# A nanobody against a Brevundimonas helix-turn-helix regulator

The nanobody covers a largely helical surface near the C-terminus of its target, a helix-turn-helix transcriptional regulator from Brevundimonas. Along this surface, two neighbouring aspartates lead into a patch of leucine, isoleucine and phenylalanine, with a lysine alongside.

Target sequence, possibly one domain of the protein: MDVSALRQELGLSLGEFAAKVGLTSRGHMSEIERGLTQPSVRVAIEIEKLSAGRLPAASLNDDVALIEKFRGLQ

Starting nanobody: QVQLVESGGGLVQAGGSLRLSCAASGSISGVKSMGWYRQAPGKQRELVAAITRSGLILYADSVKGRFTLSRDNAKNTVYLQMNSLKPEDTAVYYCNVYNDGDYWGQGTQVTVSS

Predicted starting complex, target first:
């Protein structure tokens, strides 16, 4: 599963999805969906929540991935 | 397809310093973090320090204030400056590159004598 698939599954526009994850810009959300930029830690966590954990924040944001490795959360 | 070349280990007296380096090559586009782990005999491998693409650096509590991780992006190299070394720091130190999984160097022995 990727971010685009999640948004389509939820039936949300880019603008609606952006609002749900705490972004104000459709363009920024589009860049995230296209893999051109990483979401912030906060936005990555919100995306994980919307996916019910199927799209982990660690798969979206390098800092979250490192923090989880550091904490031994495997 | 990632090759890691480690250097800088050795024997040092307590209170001394060592600087480890690790150069990454091969299929390194998409690397998410680089850093160092260590493993003492009979213990599990533990994270020492690592840096992400954004520049976030995390340190194990046991090395904070004594070790400094730095990165040279042009050379795809990370350095671990280890100051105020203690016998407890004795371990094999492994360079780690994280991408679609973990890649490990061959390990370099650091021995701190009292």
């Amino acid at each position: 599963m990727d971010v685009s698939a999640l948004r389509q599954e939820l039936g949300l526009s880019l603008g609606e999805f952006a609002a749900k994850v705490g972004l104000t810009s459709r363009g920024h959300m589009s860049e995230i969906e296209r893999g051109l930029t990483q979401p912030s830690v906060r936005v990555a966590i919100e995306i994980e929540k919307l996916s019910a954990g199927r799209l982990p924040a660690a798969s979206l944001n390098d800092d979250v991935a490192l923090i989880e490795k550091f904490r031994g959360l495997q | 397809q990632v090759q890691l070349v480690e250097s800088g280990g050795g024997l040092v007296q307590a209170g001394g310093s060592l600087r480890l380096s690790c150069a990454a090559s091969g299929s390194i586009s998409g690397v998410k973090s680089m850093g160092w782990y260590r493993q003492a005999p009979g213990k599990q491998r533990e994270l020492v320090a690592a840096i992400t693409r954004s520049g976030l650096i995390l340190y194990a509590d046991s090395v904070k204030g004594r070790f400094t991780l730095s990165r040279d992006n042009a050379k795809n190299t990370v350095y671990l400056q280890m100051n105020s070394l203690k016998p407890e720091d004795t371990a094999v130190y492994y360079c780690n590159v994280y991408n679609d999984g973990d890649y490990w160097g061959q390990g370099t022995q650091v021995t701190v004598s009292s």

All structures and binding outcomes here are computational predictions, and none comes from an assay. Numbering runs sequentially along each chain and follows no antibody scheme. Mutations are always in the binder, and each mutant is compared with the reference, the best design so far.

## CDR2 and the hydrophobic patch

What does L56N + N96V do to predicted affinity?

Result: It reduces it sharply. In the reference, CDR2 residue L56 rests against target D63 and I67, while N96 in CDR3 hydrogen-bonds to target K69. Asparagine offers less nonpolar surface than leucine, and valine's side chain cannot hydrogen-bond. The mutant has no reliable docked position, so either loss, or both, could be responsible.

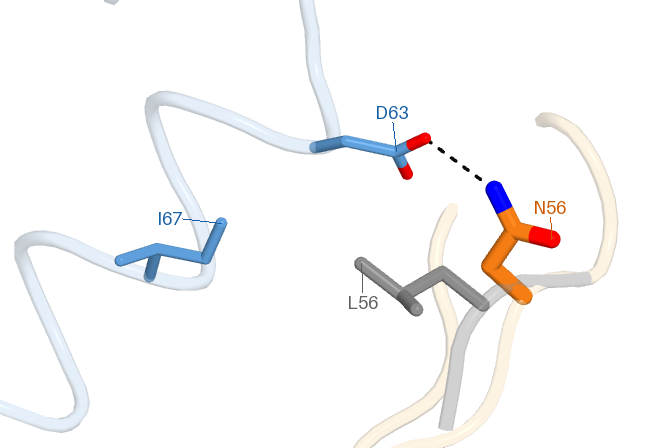
L56N beside target D63 and I67, with the old side chain gray, the new one orange and target residues blue, as in all the close-ups. Each close-up shows one of several predicted models, with close polar atoms joined by dashes; the discussion ignores those that don't recur across predictions.

Should L56N by itself go into an affinity-maturation round?

Result: No; it is predicted to undermine binding, though less than the pair does. The pose is again uncertain. A polar amide is probably a poor substitute for leucine against target I67, and the milder decline suggests that N96V adds a cost of its own.

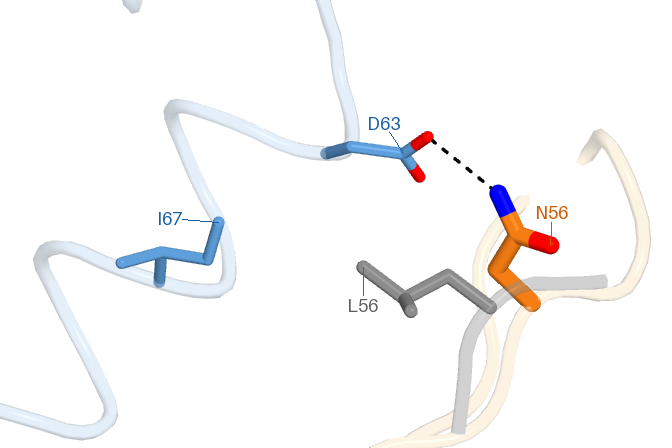
L56N alone, with target D63 and I67.

If you tried A50V + L56I + D102Y, what would you anticipate?

Result: A steep decline in predicted binding, with no dependable pose. In CDR2, valine adds bulk where A50 meets target L66, and isoleucine reshapes the side chain facing target D63 and I67. In CDR3, tyrosine removes the charge that pairs D102 with target K69. The blame cannot be divided among them.

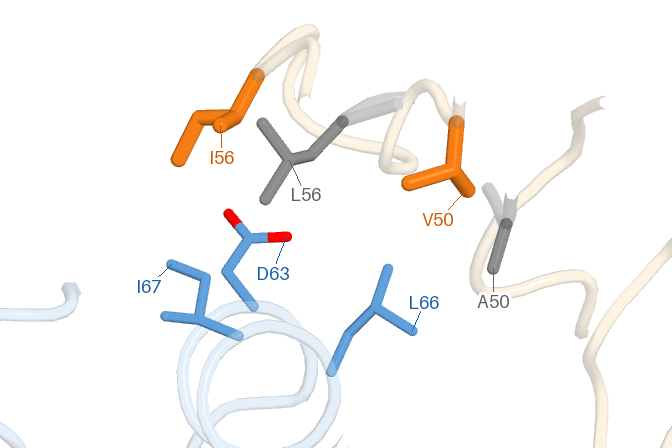
L56I and A50V near target D63, L66 and I67.

What is the net effect of I51G + T52P in CDR2?

Result: A large net loss in modelled binding, and no convincing placement on the target. Binder T52 lies against target D62, D63 and L66 and hydrogen-bonds to D63, which proline cannot do. I51 has no lasting target contact, but a flexible glycine followed by a rigid proline may distort the loop.

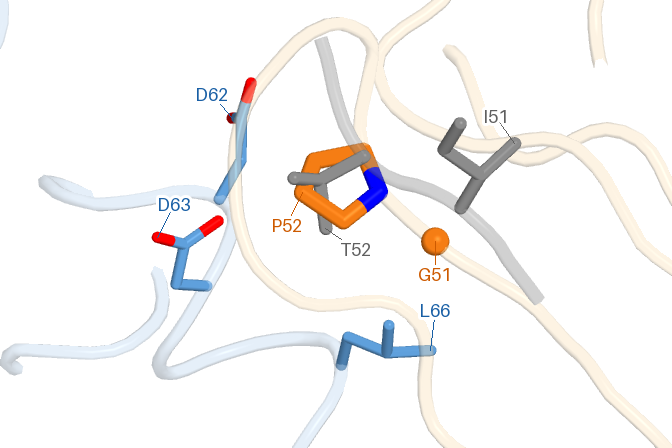
T52P and I51G laid onto the earlier design's pose, with target D62, D63 and L66.

## Target D62 and the neighbouring helix face

What does R53G + N99K do to predicted affinity?

Result: It raises it, and this mutant becomes the reference. Glycine gives up the salt bridge between CDR2 residue R53 and target D62, while CDR3 position 99 makes no persistent contact before or after. Framework residue L47 gains packing against target K69. These contacts do not readily explain the gain, but they suggest that the R53 salt bridge is dispensable.

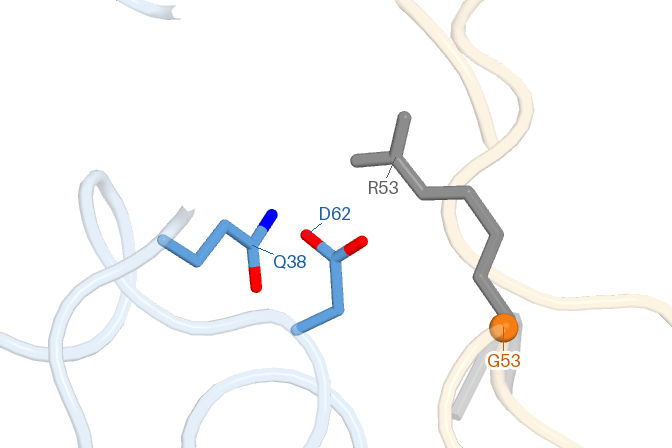
R53G with target Q38 and D62.

Should K32R go into the maturation round?

Result: Yes; it is predicted to boost binding, and it joins the reference. The CDR1 lysine only leans against target D62. Arginine keeps that contact, forms a salt bridge with D62 and hydrogen-bonds to the backbone of target A58. Both residues are positive, so the advantage probably lies in arginine's broad guanidinium group, which can reach several partners at once.

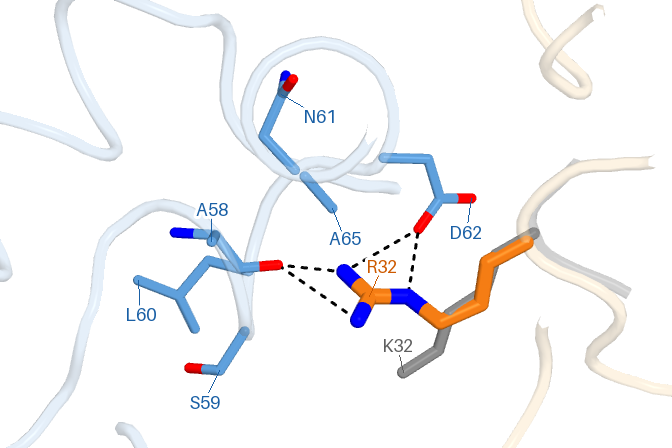
K32R beside target A58, D62 and their neighbours.

What would you anticipate from R32Y + A50Y + L58M?

Result: A severe drop in predicted binding, with no trustworthy pose. Tyrosine at 32 cannot form a salt bridge with target D62, and tyrosine at 50 puts a large ring where a methyl group meets target L66. Methionine replaces the CDR2 leucine that spans target L66, I67 and F70. Any of these could contribute.

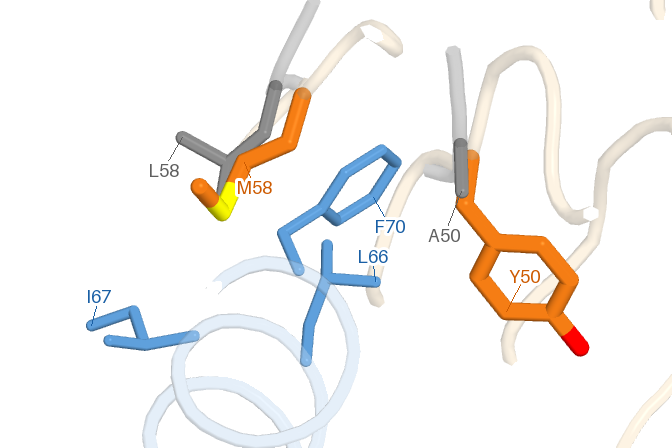
L58M and A50Y against target L66, I67 and F70.

What is the net effect of R32F + T52K + S54Y?

Result: A heavy net loss in computed binding, and the docking is unresolved. The mutations remove the charge facing target D62 and replace the small CDR2 residues T52 and S54, both hydrogen-bonded to target D63. Lysine might seem a natural partner for aspartate, but a long side chain may not fit where threonine does.

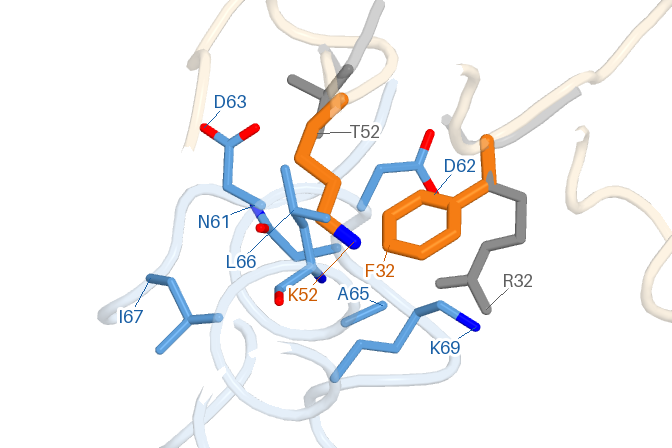
R32F and T52K laid onto the earlier design's pose, near target D62, D63 and L66.

What does R32K + A50I do to predicted affinity?

Result: It reduces it greatly, leaving no reliable pose. Returning to lysine undoes the earlier gain at target A58 and D62. Yet designs with K32 have already docked, so suspicion also falls on isoleucine, which may crowd target L66.

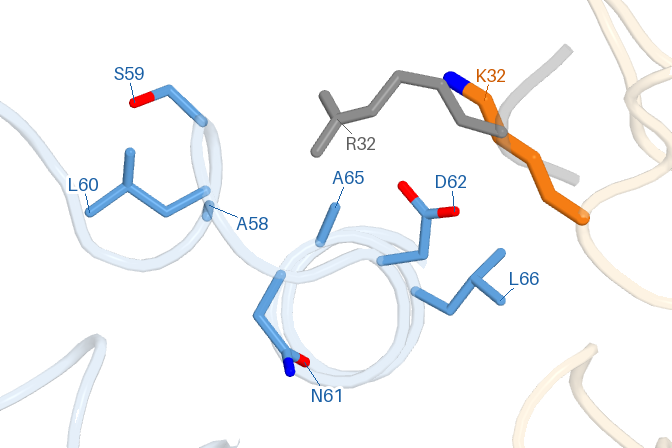
R32K, with target A58, D62, L66 and nearby residues.

Should R32Y alone go into the maturation round?

Result: No; it is predicted to undermine binding badly, and the mutant has no settled position on the target. This isolates position 32. Tyrosine is long and can donate a hydrogen bond, but it lacks the positive charge and flexibility that seem to suit target D62.

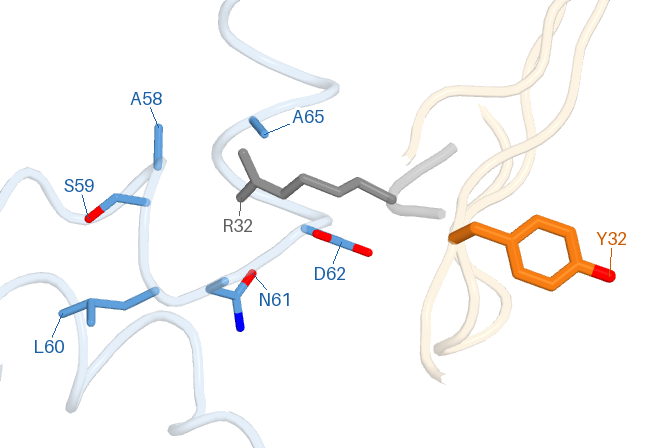
R32Y beside target A58, D62 and surrounding residues.

If you tried A50P + Y59H in CDR2, what would you anticipate?

Result: A large decline in predicted binding. Proline still touches target L66, but histidine loses the glancing contact of binder Y59 with target F70, and binder L47 no longer rests on target K69. These changes look small for such a decline. Proline may strain the backbone, though the pair does not isolate it.

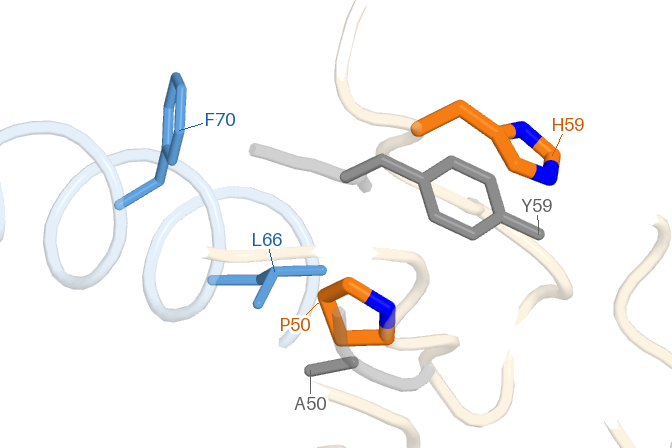
A50P and Y59H with target L66 and F70.

What is the net effect of R32S + T52R?

Result: A large net loss in predicted binding, without a credible pose. Serine is probably too short to replace the bonds from R32 to target A58 and D62, and arginine is much bulkier than the threonine beside target D63. Keeping the overall charge near the aspartates appears insufficient when that charge moves.

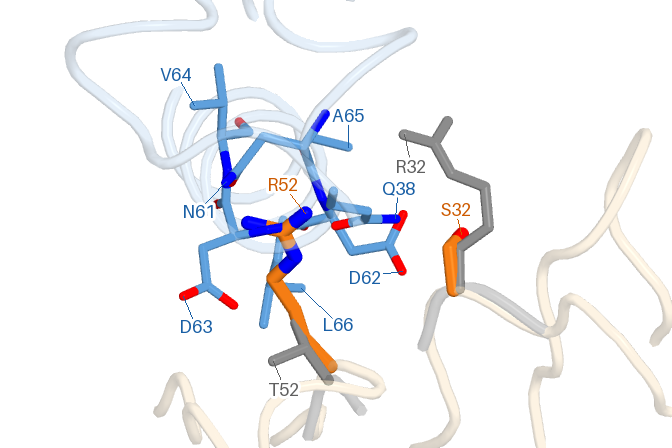
T52R and R32S laid onto the earlier design's pose, near target D62, D63 and L66.

## From target D62 to K69 and F70

What does I28T + S33D + G53S do to predicted affinity?

Result: It raises it, and all three mutations enter the reference. In CDR1, S33 only grazes target L66, whereas D33 forms a salt bridge with target K69. S53 adds a hydrogen bond to target D62, and position 28 stays without a steady contact. Meanwhile, K69 loses its hydrogen bond to binder framework residue Y37 and its salt bridge to binder D102. The exchange looks favourable, though no single mutation can take the credit.

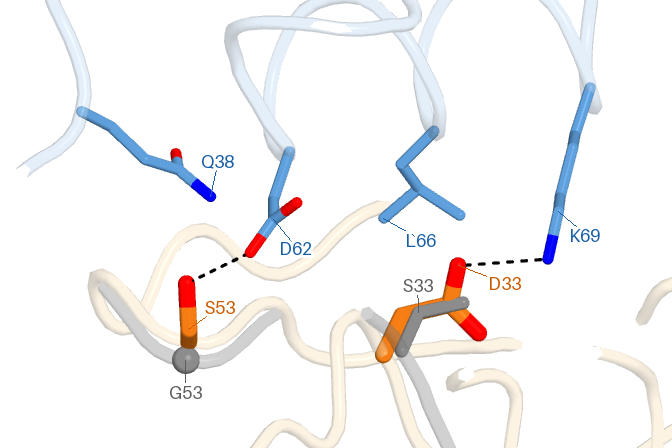
S33D and G53S with target Q38, D62, L66 and K69.

Should V31I + R32K + D33N, all in CDR1, go into the maturation round?

Result: No; the set is predicted to weaken binding greatly. Lysine still touches target D62 but loses the salt bridge and the hydrogen bond to target A58. Neutral N33 lies against target L66 instead of pairing with K69. The light touch of binder V31 on D62 disappears, as does the packing of CDR3 residue Y98 on K69. The lost charge pairs are the likeliest explanation.

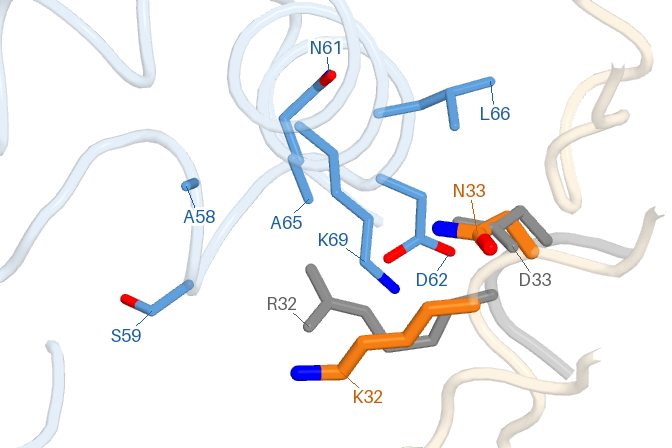
R32K and D33N near target A58, D62, L66 and K69.

What would you anticipate from Y59M alone?

Result: A decline in predicted binding. Methionine brushes target F70 just as tyrosine does, so the contacts do not explain the difference. The aromatic ring may help support the binder's own structure.

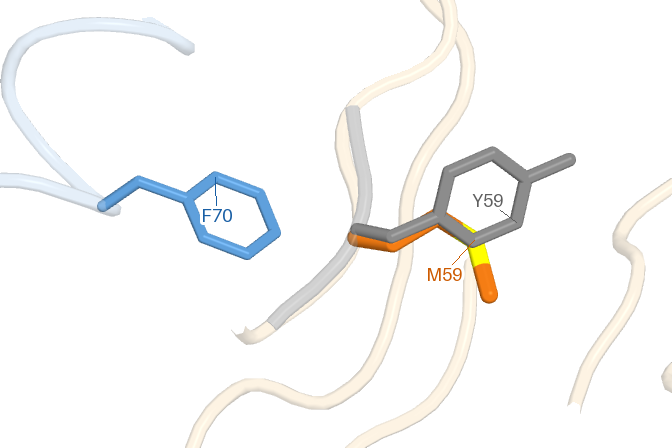
Y59M next to target F70.

What is the net effect of V31I + D33N + Y98D?

Result: A net loss in modelled binding, so the reference stands. I31 grazes target D62 much as valine does, and N33 again trades the salt bridge with target K69 for contact with L66. D98 replaces tyrosine's packing on K69 with a salt bridge, and binder D102 regains its own. These charge pairs apparently do not make up for what is lost. The decline is milder than with V31I + R32K + D33N, which could reflect keeping R32, adding D98, or both.

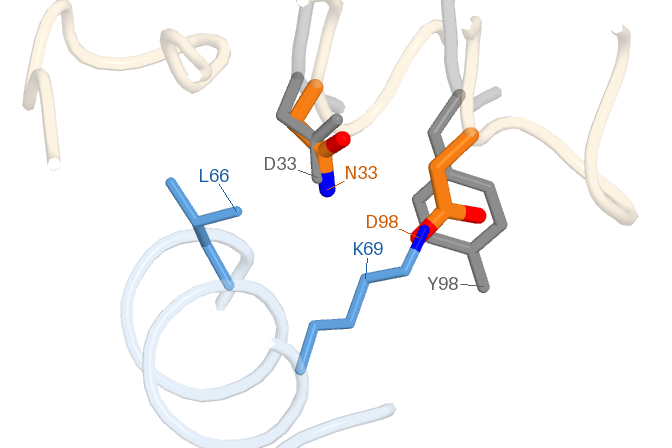
D33N and Y98D with target L66 and K69.

## The interface as a whole

The best design carries I28T + K32R + S33D + R53S + N99K. It is predicted to bind far better than the starting nanobody, and its interface is modelled with confidence.

Final sequence: QVQLVESGGGLVQAGGSLRLSCAASGSTSGVRDMGWYRQAPGKQRELVAAITSSGLILYADSVKGRFTLSRDNAKNTVYLQMNSLKPEDTAVYYCNVYKDGDYWGQGTQVTVSS

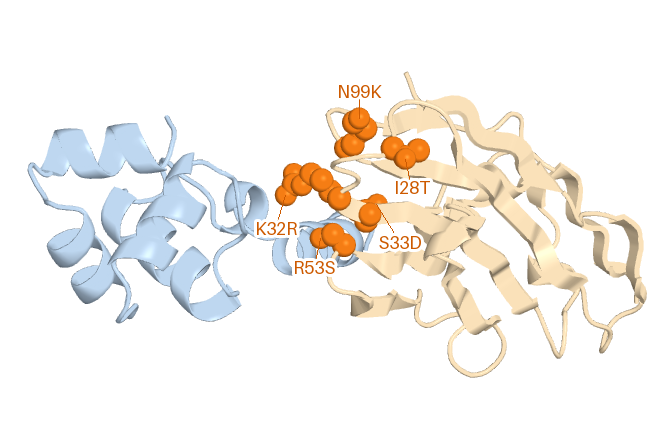
The final complex, with the target pale blue, the binder pale orange and side chains that differ from the start shown as orange spheres.

At the acidic end of the site, the predictions favour arginine at binder position 32, reaching target D62 and the A58 backbone. This is the only gain traced to a single mutation. Beside it, they favour small hydroxyl side chains, with binder S53 bonding to target D62 and binder T52 and S54 to target D63.

Over the hydrophobic patch, they favour keeping binder A50 against target L66, binder L58 across target L66, I67 and F70, and binder L47 against target K69, F70 and L73. Leucine is preferred to asparagine at binder position 56, beside target D63, and tyrosine to methionine at 59. For target K69, the favoured arrangement combines an aspartate at binder position 33 with packing from binder Y98.

The predictions argue against tyrosine or lysine at 32. They also discourage larger residues at 50, long basic ones at 52, proline at either, and removing the charge at 33, although those mutations appear only in combinations. Where a charge sits seems to matter more than how many salt bridges form.